# Reshaping a nanobody against a MoaD/ThiS family protein

A proline sits in the loop between a strand and a helix of the target, a MoaD/ThiS family protein from Desulfarculaceae. Its rigid, nonpolar ring contrasts with the flexible, charged glutamates and arginines of the nearby helix.

Target sequence: MRVELSQAFEKAAGVPCLDISLPGPVSLRELLELLARERAFFAKYLSYQDDALLGAHLSVFCAGRLLKLDDAVDDGDTVKLFLPVTGG

Starting nanobody: QVQLQESGGGLVQPGGSLRLSCAASGSISSMYYMGWYRQPPGKQREWVATIFGRGPNRYADSVKGRFAISRDNAKNTVYLQMNDLKPEDTAVYYCNAPEITRSSWGQGTQVTVSS

Folding the sequences together gives this model.
């Protein structure tokens, strides 16, 4: 799958995008765990245990839909990561 | 990088069983999350089963109750126990470990279910 980063997020993460192979369909929570194992930058998002806390720090879109932590993504998907406008 | 080797495929009659193995070597930090995919003849590769370090194992609906994924961390090996095999299970089976910027796939092992 592909993880695309917004310009502001790209500066913070140090990369413009990531490709990662998935071991199967995963929740957004599990995707963040996989990303954090490969890039320490993502580890800070693992502490946000519910959708409201996550949404204050990170917005994740797939096919124009905002993902919640328990929403699934597949290996063929592209997700887009944004910093929240209001929480920065 | 992780290197993966599938084995245990073969020819089996309907209703039979096989156990596939996926041995990992090299950089094995991703052994915590592993999955099985299969590619039936003339079709796209499809997900079969996933094992995580936390939470329950997961299965495609078509294999639930018949297949079981397991792991032996001492041997760096993931298994797929396949029971009650059907002709629809005929495919090349691949294991996968998640890795950024590179795919960690094995070469596959052929499973043929035929009477």
């Amino acid at each position: 799958m592909r993880v695309e980063l917004s310009q502001a997020f790209e500066k913070a993460a140090g990369v413009p995008c990531l490709d990662i192979s998935l071991p199967g369909p995963v929740s957004l929570r599990e995707l963040l765990e996989l990303l954090a194992r490969e890039r320490a930058f993502f580890a800070k998002y693992l502490s946000y245990q519910d959708d409201a806390l996550l949404g204050a720090h990170l917005s994740v879109f797939c096919a124009g839909r905002l993902l919640k932590l328990d929403d699934a993504v597949d290996d063929g998907d592209t997700v887009k990561l944004f910093l929240p406008v209001t929480g920065g | 990088q992780v290197q993966l080797q599938e084995s245990g495929g073969g020819l089996v009659q309907p209703g039979g069983s096989l156990r596939l193995s996926c041995a990992a070597s090299g950089s094995i930090s991703s052994m915590y999350y592993m999955g099985w995919y299969r590619q039936p003849p003339g079709k796209q590769r499809e997900w079969v089963a996933t094992i995580f370090g936390r939470g329950p194992n997961r299965y495609a609906d078509s294999v639930k109750g018949r297949f079981a994924i397991s792991r032996d961390n001492a041997k760096n090996t993931v298994y797929l126990q396949m029971n009650d095999l059907k002709p629809e299970d005929t495919a090349v089976y691949y294991c996968n470990a998640p890795e950024i910027t590179r795919s960690s796939w094995g070469q596959g092992t052929q499973v043929t279910v035929s009477s």

Every structure and binding effect described here was inferred by computation, and none was observed in an experiment. Mutations always refer to the nanobody, whose variable loops are CDR1, CDR2 and CDR3, and numbering runs sequentially along each chain. Each variant was made from, and compared with, the best design so far.

## The CDR3 loop

The first variant combined p.Pro98Gly, p.Ile100Tyr and p.Ser103Arg in CDR3, and its predicted binding was weaker. The mutations loosened the backbone, added an aromatic ring and introduced a positive charge. Neither this variant nor the starting design could be placed reliably on the target, so contacts could not explain the loss.

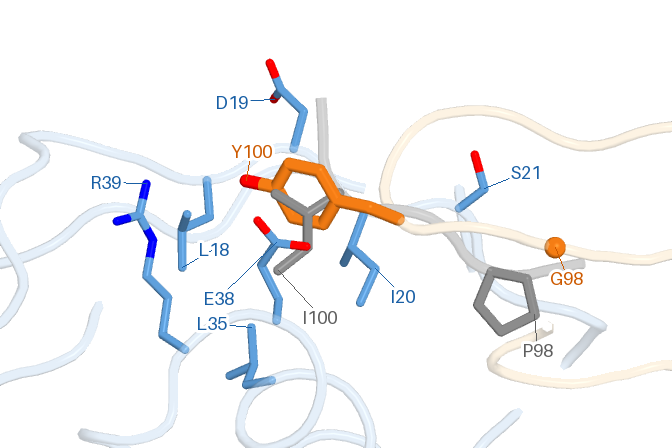
Mutations p.Ile100Tyr and p.Pro98Gly with target Leu18, Ile20, Glu38 and Arg39, showing old side chains in gray, new ones in orange and target residues in blue. These views use one predicted model apiece and draw its polar contacts as dashes; the description keeps to bonds found in a majority of the models.

On its own, p.Pro98Gly was also predicted to impair binding. Proline restricts a backbone and glycine frees it, but with the binding geometry still uncertain, the cause remained unclear.

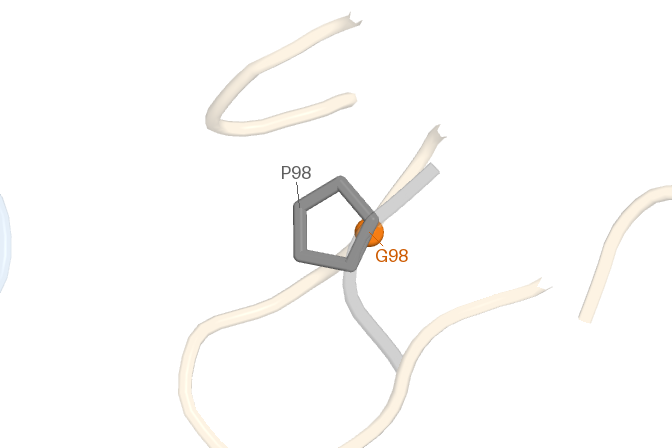
Mutation p.Pro98Gly, with the old binder laid onto the new pose and no target residue near enough to draw.

## CDR2 and its neighbours

With p.Phe52Tyr in CDR2, predicted affinity fell. The mutation added only a hydroxyl to the ring, and no dependable model of the complex showed what that group faced.

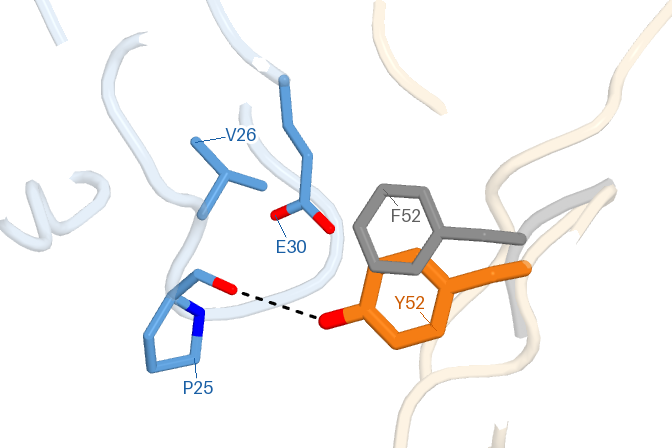
Mutation p.Phe52Tyr with target Pro25, Val26 and Glu30.

Combining p.Ser30Ile in CDR1, p.Arg58Pro in CDR2 and p.Ser104Thr in CDR3 gave a predicted loss. The nanobody's placement remained unresolved, and no single mutation could be blamed. The starting sequence was still the best design so far.

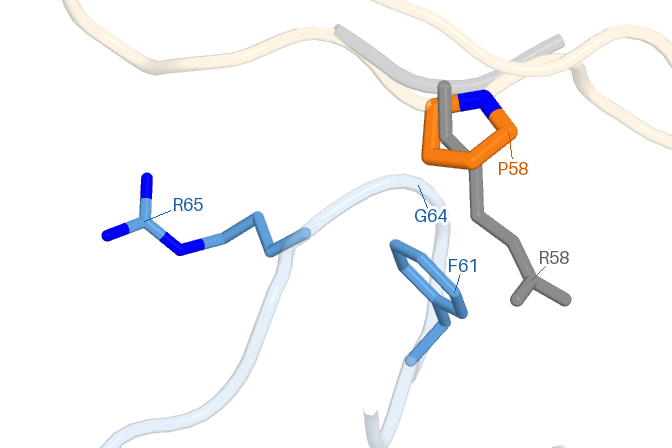
Mutation p.Arg58Pro with target Phe61, Gly64 and Arg65, the old binder laid onto the new pose.

The pair p.Tyr33Trp in CDR1 and p.Phe52Leu in CDR2 was predicted to improve binding and was carried forward. A well-defined complex now emerged, with binder Trp33 lying against target Pro23, Val26, Glu30 and Leu34, while binder Leu52 only grazed target Glu30. The broad indole plausibly covered nonpolar surface between the target's loop and helix, and the smaller leucine may have made room, but their effects were not separated.

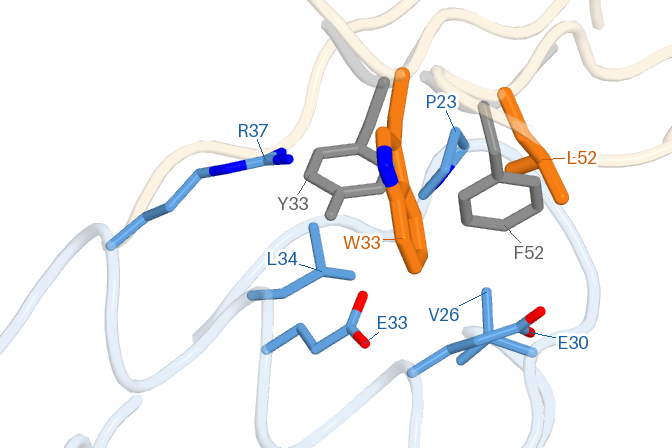
Mutations p.Tyr33Trp and p.Phe52Leu with target Pro23, Val26, Glu30 and Leu34.

In CDR2, p.Gly55Phe with p.Arg58Lys left predicted binding about the same and was not kept. Binder Phe55 reached target Glu30 and Glu33, where glycine had made no lasting contact. Lysine preserved arginine's salt bridge to target Glu30 and hydrogen bond to the target Pro25 backbone. Binder Trp33, meanwhile, traded target Pro23 and Glu30 for Glu33 and Arg37, so gains and losses may have cancelled.

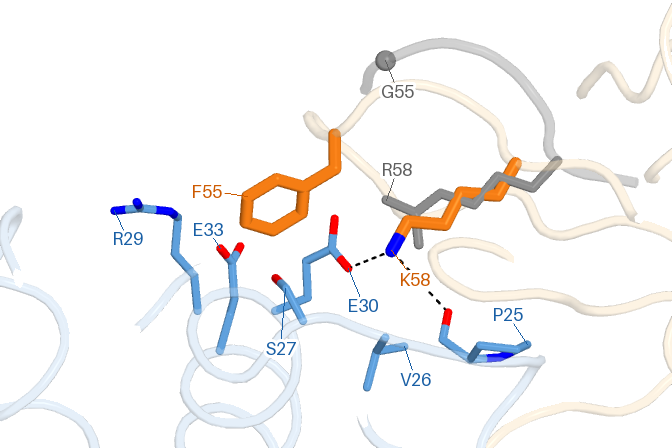
Mutations p.Arg58Lys and p.Gly55Phe with target Pro25, Glu30 and Glu33.

## CDR3 along the target strand

A variant carrying p.Arg54Asn in CDR2 and p.Pro98Val, p.Ile100Leu and p.Arg102Glu in CDR3 had much weaker predicted binding and no reliable placement. Binder Pro98 had rested on target Pro23 and Leu34, and binder Ile100 on target Leu18, Ile20 and Glu38, while the two arginines had made little or no contact. Altered side-chain shape may have spoiled the fit, or the loss of positive charge may have suited this acidic site poorly.

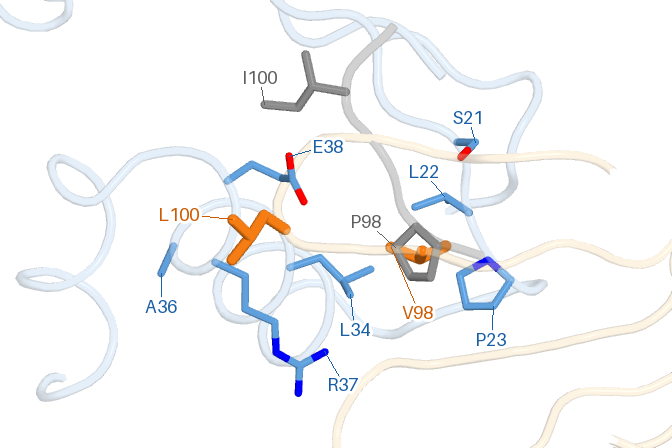
Mutations p.Ile100Leu and p.Pro98Val laid onto the earlier design's pose, with target Pro23, Leu34 and Glu38.

The CDR3 mutations p.Glu99Arg, p.Thr101Ser and p.Ser103Arg raised predicted affinity, and all three were kept. Binder Ser103 had lacked a steady partner, whereas Arg103 lay against target Ser21 and formed a salt bridge with target Asp75. Binder positions 99 and 101 retained their backbone-to-backbone hydrogen bonds with target Ser21 and Asp19, respectively, although position 99 lost its other bond to that serine. The new charge pair was a plausible source of the gain, but it was not tested alone.

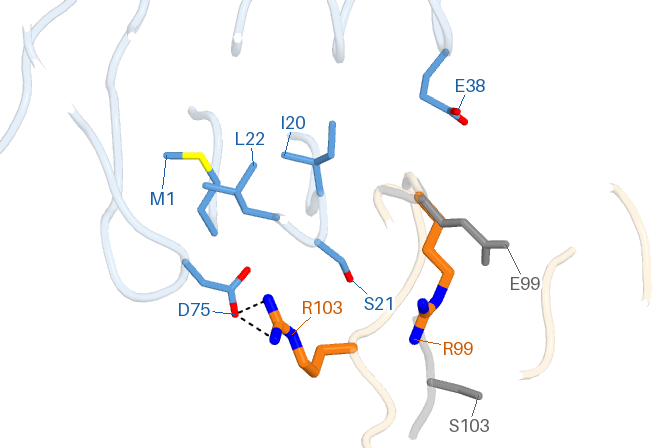
Mutations p.Glu99Arg and p.Ser103Arg with target Ser21, Glu38 and Asp75.

## Across the target loop, strand and helix

Introducing p.Thr50Phe and p.Gly55Phe into CDR2 brought a large predicted loss. Binder Thr50 had touched target Pro23 and hydrogen-bonded to its backbone, which a phenylalanine side chain cannot do, while binder Gly55 had no regular partner. The variant no longer settled into a credible complex, perhaps because this arrangement of the interface could not accommodate the added bulk.

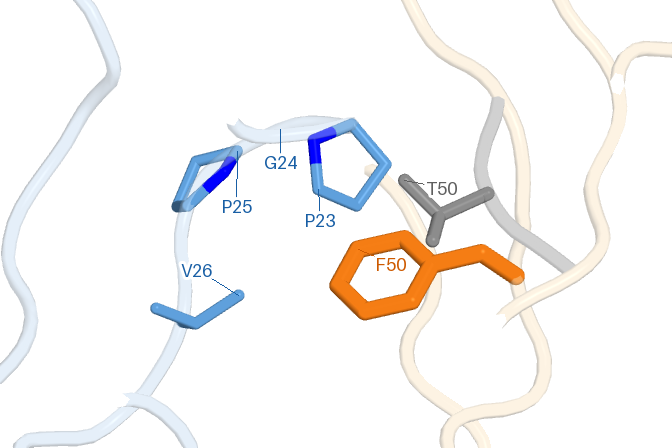
Mutation p.Thr50Phe with target Pro23, Gly24, Pro25 and Val26.

Together, p.Met34Trp in CDR1 and p.Arg99Lys and p.Ile100Arg in CDR3 were predicted to weaken binding greatly, leaving the geometry uncertain. Binder Met34 had only brushed target Pro23, and binder Arg99 had bonded through its backbone to target Ser21. Binder Ile100 had nestled among target Leu18, Ile20, Glu38 and Arg39. A charge may have fitted that partly nonpolar patch badly, or the tryptophan may have crowded the nanobody's own core.

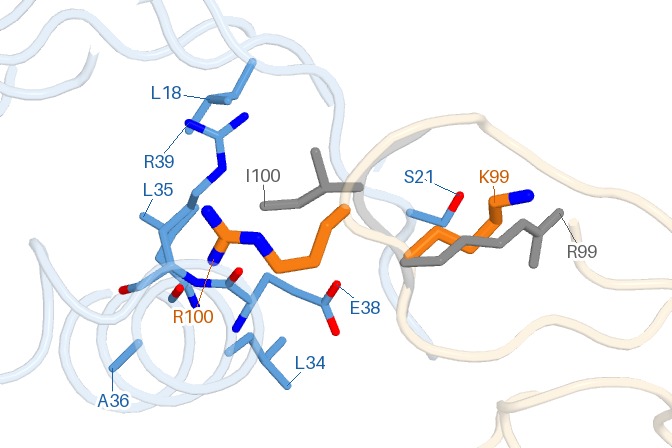
Mutations p.Ile100Arg and p.Arg99Lys laid onto the earlier design's pose, with target Leu18, Ser21, Glu38 and Arg39.

With p.Gly55Phe in CDR2 and p.Pro98Gly, p.Ile100Gly and p.Arg102Ser in CDR3, predicted binding was stronger, and this became the best design so far. The nanobody shifted on the target, and its Phe55 met target Arg29, Glu30 and Glu33. CDR3 gave up its proline and isoleucine packing, with Gly98 barely reaching target Ser21, but the backbones of binder Gly100 and Ser102 now hydrogen-bonded to that serine. Glycine's flexibility may have let the loop approach more closely.

The shift also brought binder Tyr32 against target Leu34, with hydrogen bonds to target Glu38 and the Arg37 backbone. Binder Trp33 lost touch with target Val26 and Glu30, and binder Tyr37 lost a bond to the target Leu22 backbone. Notably, p.Pro98Gly had been a predicted loss in the starting design, yet here it belonged to a favourable combination.

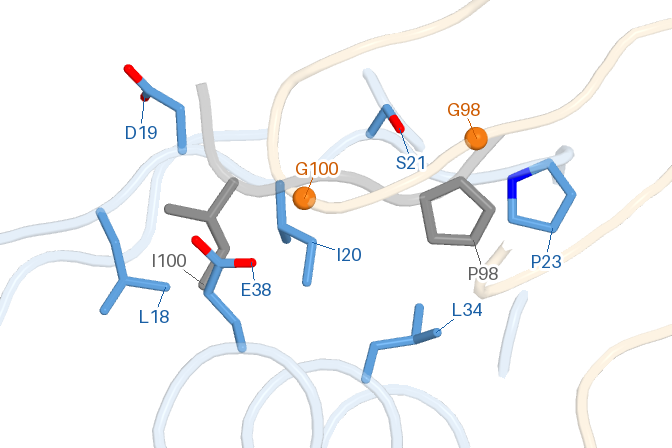
Mutations p.Ile100Gly and p.Pro98Gly with target Ile20, Ser21, Pro23 and Leu34.

## CDR1 between the loop and helix

After p.Tyr32Trp and p.Trp33Asn, predicted affinity fell sharply, and the complex became poorly defined. Binder Tyr32 had combined packing and hydrogen bonding on the target helix, while binder Trp33 had covered target Ser21, Leu22, Pro23 and Leu34 and bonded to the serine's backbone. Asparagine probably could not fill that space, and tryptophan lacks tyrosine's hydroxyl, so either mutation could have contributed.

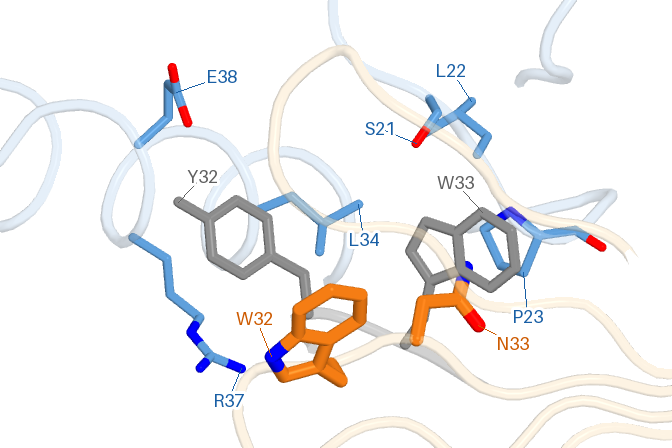
Mutations p.Trp33Asn and p.Tyr32Trp laid onto the earlier design's pose, with target Ser21, Pro23, Arg37 and Glu38.

## The CDR2 face and surrounding loops

The set p.Thr50Ile, p.Phe55Met, p.Gly100Gln and p.Ser101His, spanning CDR2 and CDR3, was predicted to impair binding severely. The replaced residues had contacted, in order, the target's Pro23, helix, Ser21 and Asp19, and no trustworthy placement survived. Larger side chains may have pushed CDR3 away from the strand, while methionine offered the helix no flat ring.

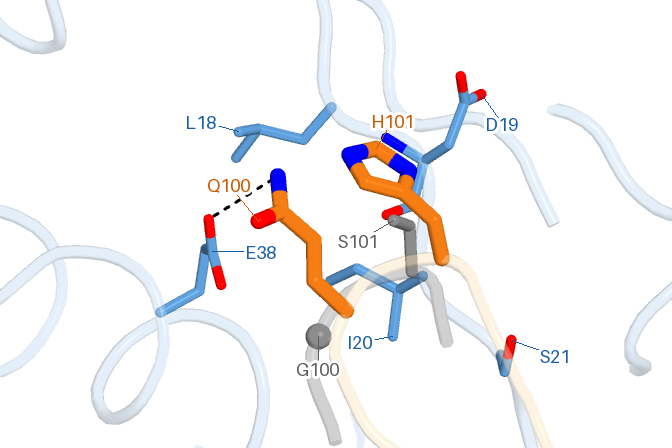
Mutations p.Gly100Gln and p.Ser101His with target Asp19, Ile20 and Ser21.

Tried alone, p.Thr50Phe produced a predicted gain and was retained. Threonine had by now only packed against target Pro23, whereas the phenyl ring extended across target Pro23, Gly24, Pro25 and Val26. Aromatic faces pair well with proline rings, which likely outweighed binder Arg58's lost packing against target Glu30.

The same mutation, paired with p.Gly55Phe, had earlier given a large predicted loss. Both rings were now present, so the difference lay in CDR3. Its remodelling had accompanied a shift that may have opened room at binder position 50, where threonine no longer had a hydrogen bond to lose.

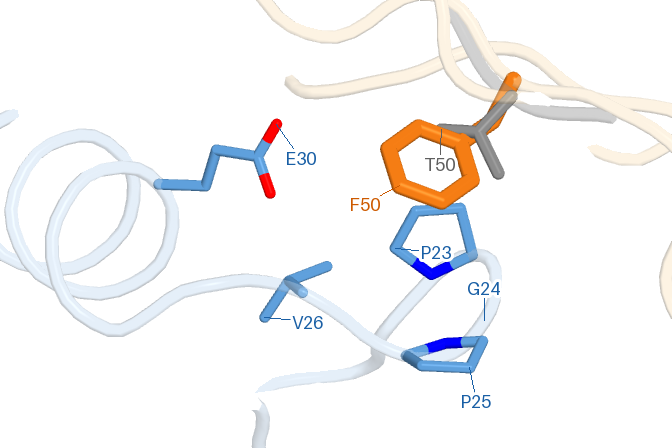
Mutation p.Thr50Phe with target Pro23, Gly24, Pro25, Val26 and Glu30.

Pairing p.Met31Phe in CDR1 with p.Arg58Ile in CDR2 made predicted binding far weaker. Binder position 31 kept its backbone hydrogen bond to target Arg37, but isoleucine merely skimmed target Glu30, where arginine had formed a salt bridge. That missing charge pair was a likely cause. However, binder Tyr32 also lost its bond to the target Arg37 backbone, and binder Trp47 and Phe50 lost contact with target Gly24.

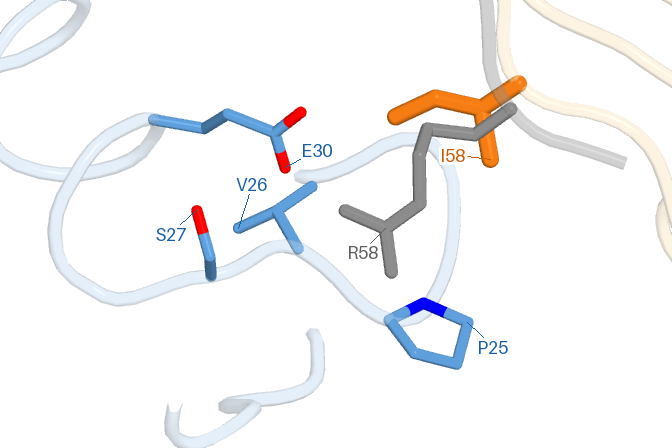
Mutation p.Arg58Ile with target Pro25, Val26, Ser27 and Glu30.

Across all three loops, p.Tyr32Lys, p.Phe50Ser, p.Phe55Trp and p.Gly100Ile caused a steep drop in predicted affinity and left no clear binding mode. The first two removed rings from the target's helix and proline-rich loop, the third enlarged the ring beside target Glu33, and the fourth placed a branched residue where glycine had bonded to target Ser21. Their individual costs could not be distinguished.

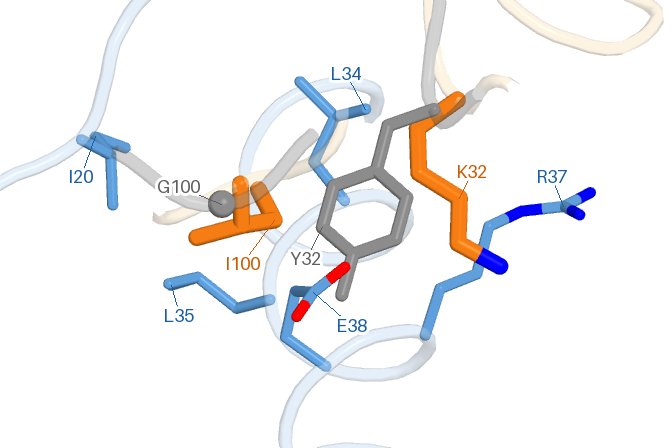
Mutations p.Gly100Ile and p.Tyr32Lys with target Ile20, Leu34, Arg37 and Glu38.

## The rim and centre of the interface

The single CDR2 mutation p.Arg54Asn made essentially no difference to predicted binding and was not adopted. Neither side chain engaged the target consistently, which suggested that the earlier predicted loss involving this mutation owed more to its CDR3 companions.

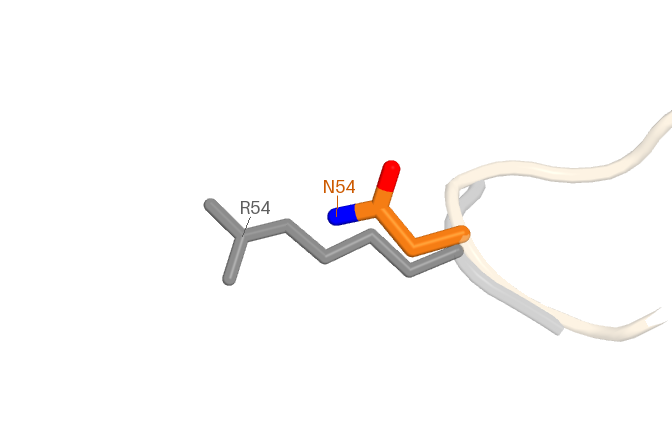
Mutation p.Arg54Asn, with no target residue near enough to draw.

A variant with p.Trp33Phe, p.Phe50Thr and p.Gly100Phe, one in each loop, was predicted to weaken binding markedly and could not be positioned with confidence. Phenylalanine lacks the indole NH with which binder Trp33 probably bonded to the target Ser21 backbone. Threonine at binder position 50 undid an earlier predicted gain, and a ring at position 100 may have obstructed CDR3's approach to target Ser21.

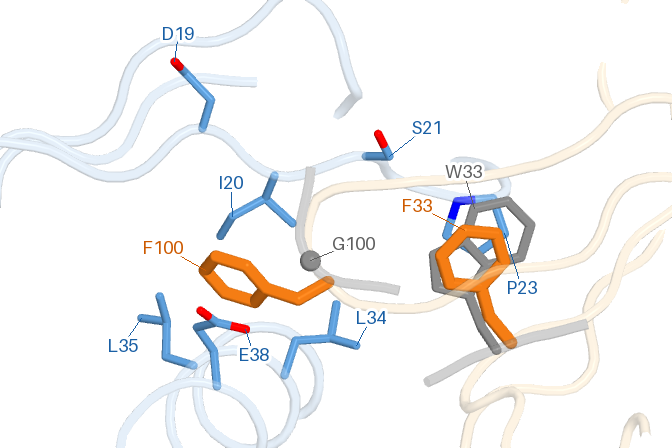
Mutations p.Gly100Phe and p.Trp33Phe with target Ile20, Ser21, Pro23 and Leu34.

## The whole interface

The best design overall was the variant made by adding p.Thr50Phe alone. Its predicted binding was far stronger than that of the starting nanobody, and its interface was modelled with confidence. It carried p.Tyr33Trp, p.Thr50Phe, p.Phe52Leu, p.Gly55Phe, p.Pro98Gly, p.Glu99Arg, p.Ile100Gly, p.Thr101Ser, p.Arg102Ser and p.Ser103Arg.

Final nanobody: QVQLQESGGGLVQPGGSLRLSCAASGSISSMYWMGWYRQPPGKQREWVAFILGRFPNRYADSVKGRFAISRDNAKNTVYLQMNDLKPEDTAVYYCNAGRGSSRSWGQGTQVTVSS

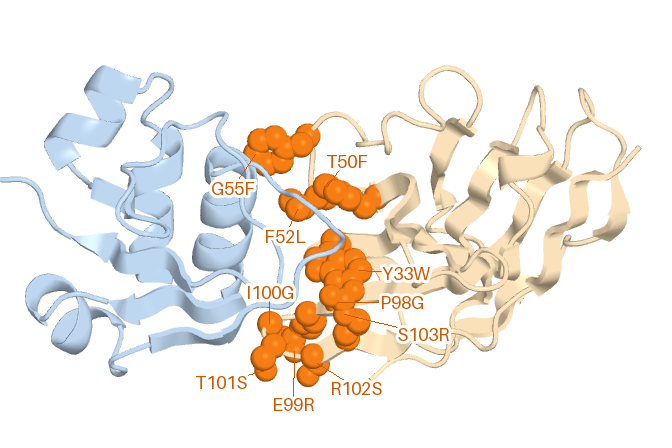
The final complex, with the target in pale blue, the binder in pale orange and side chains that differ from the start as orange spheres.

The predictions favoured aromatic cover for the target loop around Pro23, supplied by binder Trp33 and Phe50 alongside framework Tyr37 and Trp47. Of these, only Phe50 was supported by a single-mutation gain. Along the target helix, they favoured a ring able to hydrogen-bond at binder position 32 and nonpolar side chains at 52 and 55. Positive charges at binder positions 58 and 103 matched target Glu30 and Asp75, while small residues at binder positions 100 to 102 suited a close approach to target Asp19 and Ser21.

The predictions disfavoured combinations that shrank the binder's rings at 32, 33 or 50, removed its charge at 58, or added bulk at 100 once that backbone lay against target Ser21. Those warnings came from grouped mutations, and the preferences depended on context: even phenylalanine at binder position 50 was favoured only after CDR3 had been reshaped.